# Nanobody variants against an HTH-type FeoC domain protein

Our target is the transcriptional regulator HTH-type FeoC domain-containing protein from the PVC group.

Target sequence: MFSGIVKLLSERGALSVQEIALALGINSSALRPMLGMLEQKGKVLKVEIPCKKACTGGCTESDSMTFYKVRP

Starting nanobody, numbered sequentially along its chain: QVQLQESGGGLVQAGGSLRLSCAASGSTFNVIATGWYRQAPGKEREFVAAIMRLGATKYRDSVKGRFTISRDNAKNTVYLQMNSLKPEDTAVYYCAAIDIEGPRVYFYWGQGTQVTVSS

Modelled complex:
């Protein structure tokens, strides 16, 4: 169930995909689909950190540069 | 507001080391990550490294293994240890604090510190 993700974000605030993965002991490839479903259901908000003016894959590719928070 | 003050830049020979410091003051409650960007003359500002709220780190591939970002929460200071420096690392290094308010991302920038690596 996805309740562990929502609980973590409720307690800790906005976290990167990398941080959520480490805290829950799962890999990022398993976590990303779950976060996508939570976002689709309106439970979480996805926030991407721009890598400045010339973000060329590295930032958007990085799990540590994509953050999620509980939707208010 | 977050104010950021960088220090530790300078001139160093290739293969040498420098340690940059970024001291933060003001309202840091909502800062989710602090990091370093750099800008060489005639180039766009590029990501170097960041440290997130729970301690996760991220590095630009070209500096991975040579640079280490760390944080002292008691001093509200983030450090960038730069080892095995190369002439291509020459740039103005900017500290950035990243804040999220609702769906929006805000960056707070320091004034920058010059790093020059001579061959």
């Amino acid at each position: 169930m996805f309740s562990g993700i929502v609980k973590l974000l409720s307690e800790r605030g906005a976290l990167s995909v990398q941080e959520i993965a480490l805290a829950l002991g799962i890999n990022s490839s398993a976590l990303r689909p779950m976060l996508g479903m939570l976002e689709q259901k309106g439970k979480v908000l996805k926030v991407e950190i721009p890598c400045k003016k010339a973000c060329t894959g590295g930032c958007t590719e990085s799990d540590s540069m994509t953050f999620y928070k509980v939707r208010p | 507001q977050v104010q950021l003050q960088e220090s530790g830049g300078g001139l160093v020979q290739a293969g040498g080391s420098l340690r940059l410091s970024c001291a933060a003051s003001g309202s840091t409650f909502n800062v989710i990550a602090t990091g370093w960007y750099r800008q060489a003359p005639g180039k766009e500002r590029e990501f170097v490294a960041a440290i997130m709220r729970l301690g996760a780190t991220k590095y630009r591939d070209s500096v991975k293994g040579r640079f280490t970002i760390s944080r002292d929460n008691a001093k509200n200071t983030v450090y960038l240890q730069m080892n095995s420096l190369k002439p291509e690392d020459t740039a103005v290094y900017y500290c950035a604090a990243i804040d999220i308010e609702g769906p929006r991302v805000y960056f707070y920038w320091g004034q920058g510190t010059q790093v020059t690596v001579s061959s």

The structures and outcomes we follow here are computed, not measured, and real binding may differ.

## CDR1 and CDR3

We begin with A to R at position 33 of the binder, in CDR1, where alanine makes no steady contact with the target. Computed binding goes up, and this variant becomes the current lead, on which we build. The arginine only grazes the target's A54, S64 and M65, while the binder's F107 gains a contact with that same A54. The longer side chain may help by reaching across a gap.

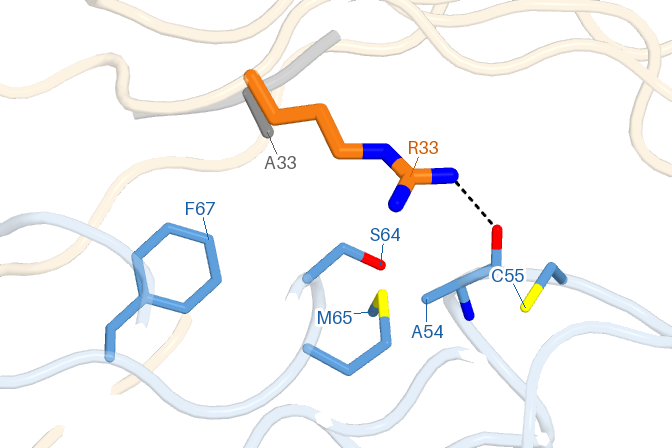
A to R at position 33, with the old side chain gray, the new one orange, and target residues A54, S64, M65 and F67 blue. Dashes in these pictures mark polar contacts in a single prediction; the description keeps to bonds found in a majority of the models.

Over in CDR3, we take V to L at position 105, where valine rests against the target's I49. Predicted affinity is about the same, so valine stays. Leucine reaches both V47 and I49 on the target, but the binder's F107 loses its contacts with target I49 and A54. The gain and the losses may simply cancel.

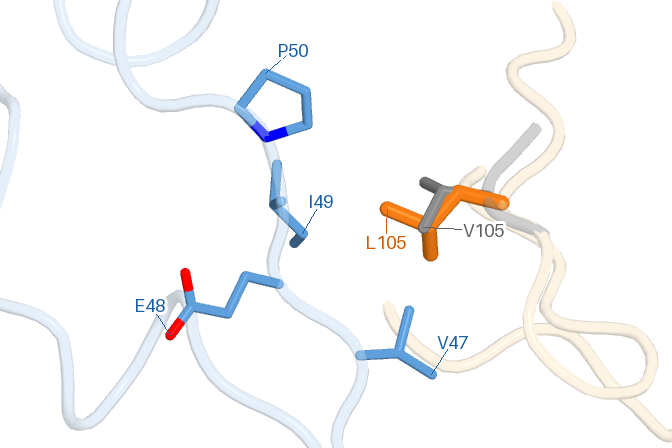
V to L at position 105, beside target residues V47 and I49.

## CDR2, CDR1 and the surface around target E19 and F67

Now consider L to I at position 54, in CDR2. This leucine lies against the target's L15 and E19, and its backbone forms a hydrogen bond to E19. The variant ranks lower. The prediction gives it no reliable pose, so we have no new contacts to read. Since the two residues are the same size, a plausible inference is that shape matters here: isoleucine branches closer to the backbone.

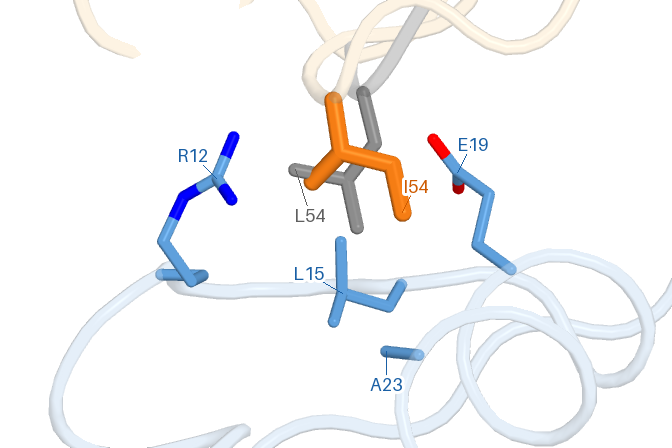
L to I at position 54, with target residues R12, L15, E19 and A23.

Nearby is M to L at position 52, where the current lead's methionine touches target E19 and S64. The two designs come out roughly level, and we keep methionine. Leucine retains only the E19 contact, and the binder's F107 comes away from target K53. Another nonpolar side chain of similar size seems an adequate stand-in.

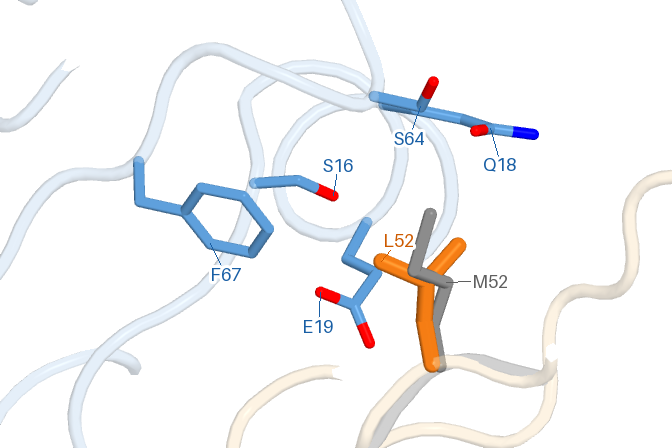
M to L at position 52, near target residues E19, S64 and F67.

Next comes L to E at position 54, replacing the leucine that sits on target L15 and E19. Computed binding goes down sharply, and no dependable pose emerges. General chemistry suggests why: glutamate would bring a negative charge up to a nonpolar leucine and to another glutamate, which should repel it.

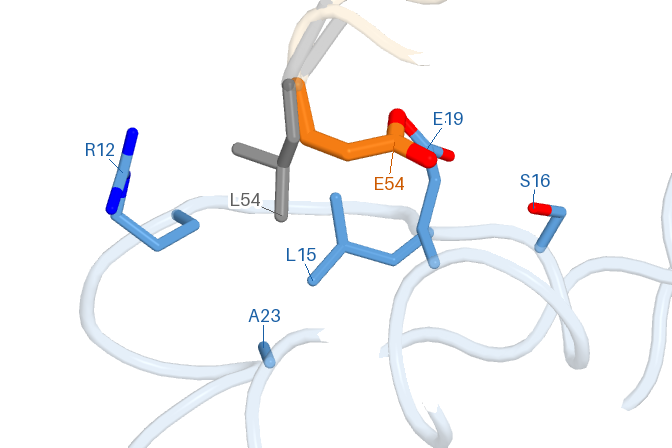
L to E at position 54, laid onto the earlier design's pose, with target residues R12, L15 and E19.

Back in CDR1, we have R to V at position 33, where arginine lightly brushes the target's A54, S64 and M65. This variant is a poorer predicted binder, so arginine remains. Valine does find a contact, with target F67, but that apparently cannot replace what a long, polar side chain offers.

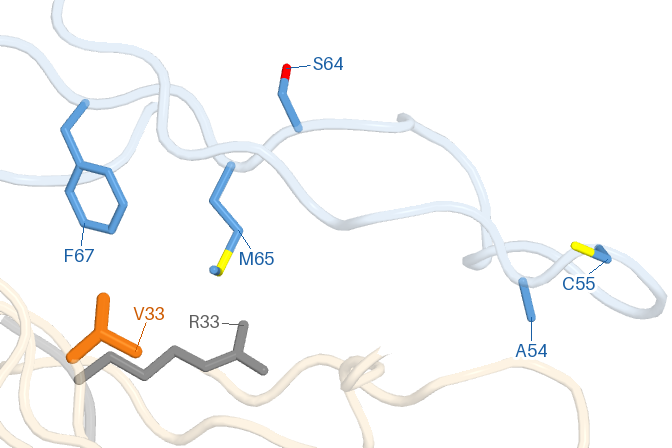
R to V at position 33, among target residues A54, S64, M65 and F67.

What about M to N at position 52, where methionine meets target E19 and S64? Predicted affinity decreases. The nanobody cannot be placed with confidence, so any explanation is tentative, but asparagine may be too short and too polar to cover the surface that methionine does.

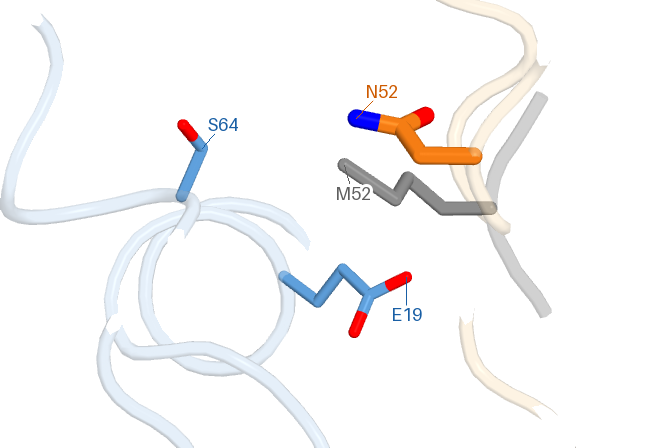
M to N at position 52, with target residues E19 and S64.

We stay here for M to F at position 52, again starting from methionine's contacts with target E19 and S64. The variant comes out ahead in the prediction and becomes the current lead, carrying both R33 and F52. Phenylalanine lies against the target's E19 and F67. A broad, rigid ring next to another aromatic ring probably fills this space more fully than methionine or leucine can.

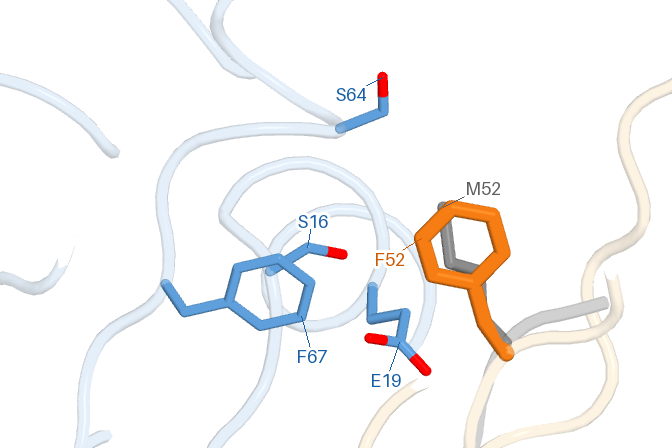
M to F at position 52, beside target residues S16, E19, S64 and F67.

## The target's R12 to L15 stretch and the neighboring strands

Now we take R to N at position 53. The binder's arginine forms hydrogen bonds to the backbone of target R12 and A14, lies along G13 and L15, and bonds to E19 through its own backbone. The variant ranks lower. Asparagine keeps the links to R12, L15 and E19 but gives up G13 and A14, which suggests that it is too short to span this stretch of the target.

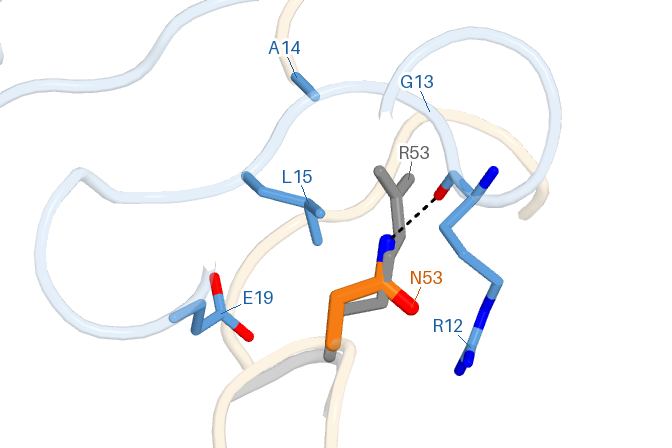
R to N at position 53, with target residues R12 through L15 and E19.

In CDR3, the substitution is I to F at position 100, where isoleucine sits on the target's strand residues V47 and F67. Computed binding is essentially unchanged, and isoleucine stays. Phenylalanine keeps both contacts, adds target A14, Y68 and K69, and makes a backbone hydrogen bond to K69. The binder's V105 also reaches target V47. These contacts do not explain the level result, and they remind us that touching more need not rank higher.

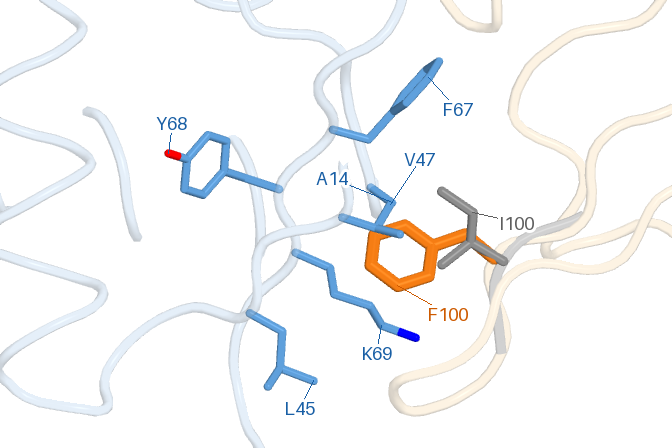
I to F at position 100, among target residues A14, V47, F67, Y68 and K69.

Our next variant has L to Y at position 54. In the current lead, leucine touches target R12, L15 and E19, with its backbone bonded to E19. Predicted affinity decreases steeply. Tyrosine touches R12 and L15 and bonds to the R12 backbone, but it loses E19, and the nanobody shifts. The binder's R33 and F47 pick up target E61, while its I32 and R53 lose contacts along target R12 to A14. The ring may be too bulky for the original arrangement.

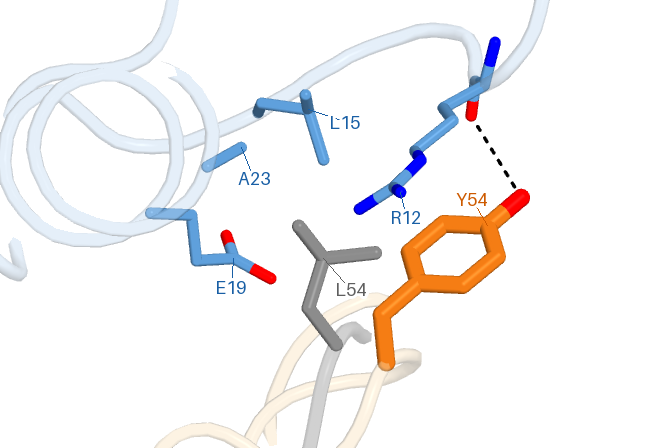
L to Y at position 54, near target residues R12, L15, E19 and A23.

Then we try L to A at position 54, trimming the side chain that meets target R12, L15 and E19. This variant comes out far behind in the prediction, with no trustworthy pose. A lone methyl group presumably leaves much of leucine's space empty.

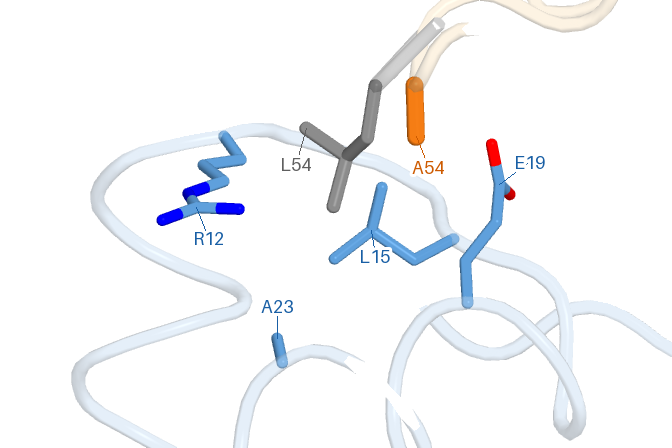
L to A at position 54, beside target residues R12, L15, E19 and A23.

We turn to I to Q at position 100, replacing the isoleucine on target V47 and F67. The result is a much poorer predicted binder. Glutamine merely skims target A14 and K69, and the pose moves. The binder's R33, F47 and F52 find new contacts, while I32 loses target A14 and R53 loses target G13. Since phenylalanine is tolerated here, the likely requirement is nonpolar cover for V47 and F67.

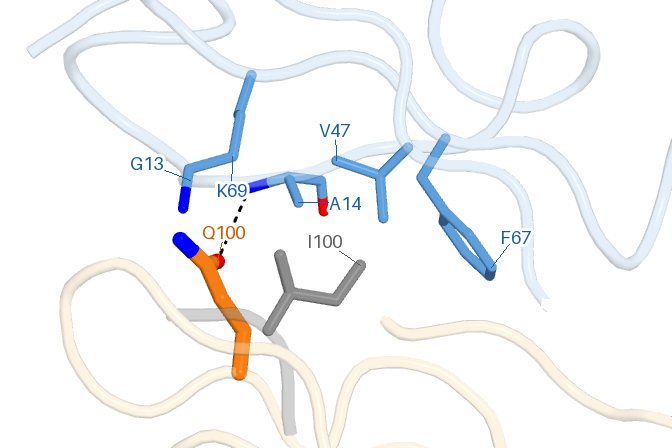
I to Q at position 100, with target residues A14, V47, F67 and K69.

With R to A at position 53, we remove the side chain that bonds to the backbone of target R12 and A14 and lies along G13 and L15. Computed binding goes down. Alanine is left with hydrogen bonds from its own backbone to target R12 and E19. The binder's F29 settles against target E11, R12 and G13, but F52 loses target E19 and F107 loses target I49. The new packing apparently falls short of replacing arginine's network.

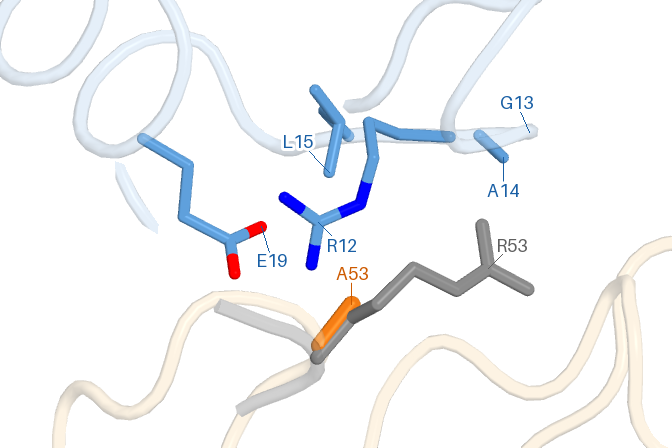
R to A at position 53, alongside target residues R12 through L15 and E19.

## CDR2 and the target's Q18 helix and nearby loops

Further along CDR2 is K to F at position 58, where lysine forms a salt bridge with target E61. The variant ranks far lower. Phenylalanine makes only glancing contact with target Q18 and T60, the nanobody changes position, and its I98 leaves target I49. The charge pair probably helps hold the pose, and an uncharged ring cannot reproduce it.

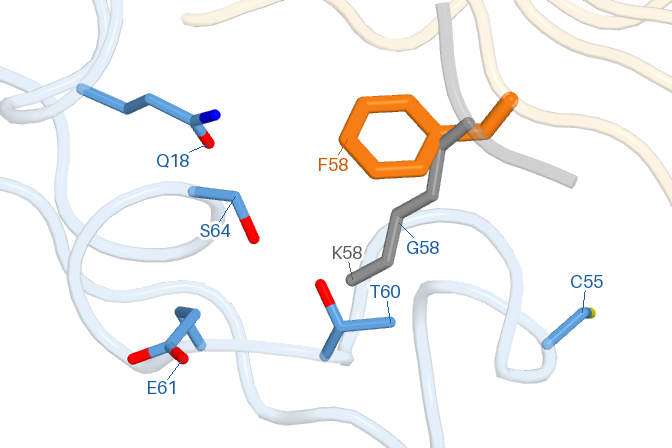
K to F at position 58, near target residues Q18, T60 and E61.

Now take A to I at position 56, where the binder's alanine has no consistent contact with the target. Predicted affinity increases, and I56 joins R33 and F52 in the current lead. Isoleucine nestles against Q18, E19 and L22 on a target helix. It likely helps by burying surface that alanine cannot reach, including the nonpolar side chain of L22.

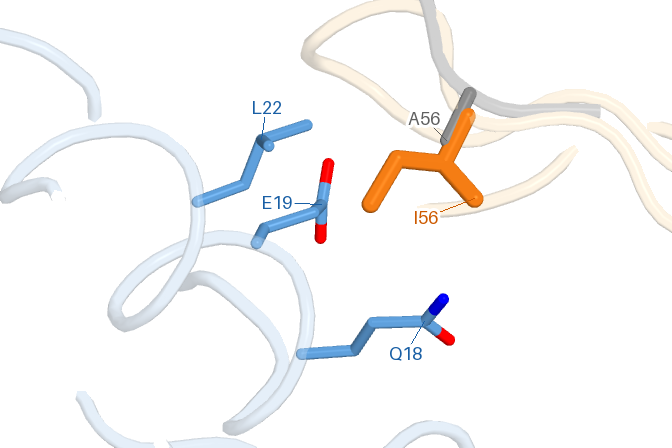
A to I at position 56, with target residues Q18, E19 and L22.

On that design we make R to Y at position 53. Arginine still bonds to the backbone of target R12 and A14 and touches G13 and L15. Computed binding goes down a long way. Tyrosine leans on R12 and keeps the backbone hydrogen bond to target E19, but the side-chain bonds are gone. A stiff ring seems unable to follow the target's backbone as arginine does.

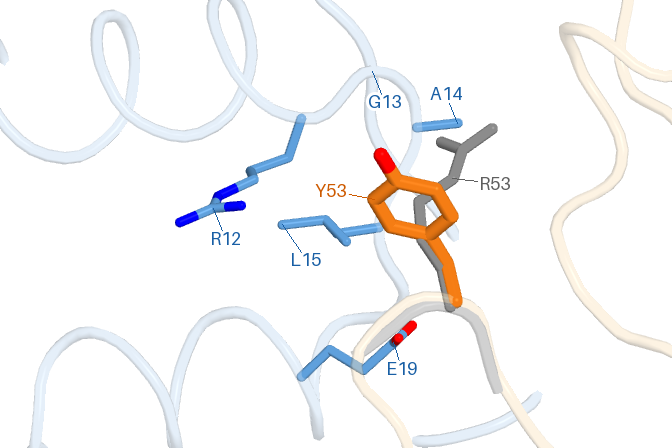
R to Y at position 53, beside target residues R12 through L15 and E19.

## The interface as a whole

The best design of the series combines A to R at position 33, M to F at position 52 and A to I at position 56. It ranks far higher than the start, and its interface is predicted with confidence.

Final nanobody: QVQLQESGGGLVQAGGSLRLSCAASGSTFNVIRTGWYRQAPGKEREFVAAIFRLGITKYRDSVKGRFTISRDNAKNTVYLQMNSLKPEDTAVYYCAAIDIEGPRVYFYWGQGTQVTVSS

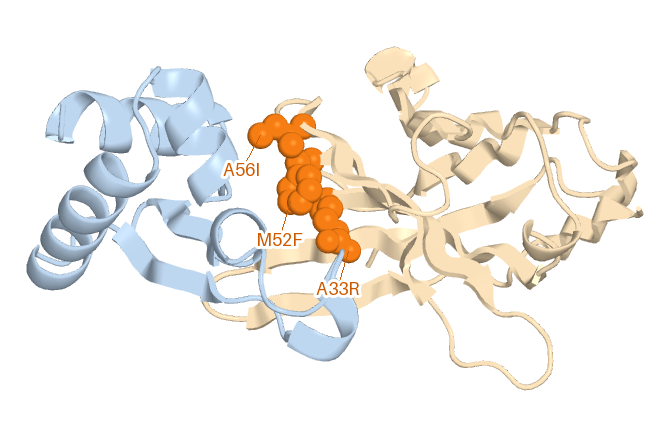
The whole final complex, with the target pale blue, the binder pale orange, and the side chains that differ from the start as orange spheres.

So what does this target want from a binder? The predictions put much of the weight on CDR2. They favor leucine at position 54, against target L15 and E19, over smaller, bulkier, charged or differently branched alternatives. At position 53 they favor arginine, bonding to the backbone of target R12 and A14. Around that pair, they prefer an aromatic ring at 52 beside target F67, a sizable nonpolar side chain at 56 against the helix, and lysine at 58 paired with target E61.

In CDR1, the preference is for arginine at position 33, which in the final design bonds to the backbone of target A54. In CDR3, isoleucine and phenylalanine serve about equally at position 100, covering target V47 and F67, while the binder's I98, V105 and F107 gather around target I49.

The predictions argue against replacing the binder's R53 or L54, trading the charge at 58 for a ring, shortening R33, or putting a polar amide at 52 or 100. They favor keeping those anchors and extending side chains toward nearby target surface that is still uncovered.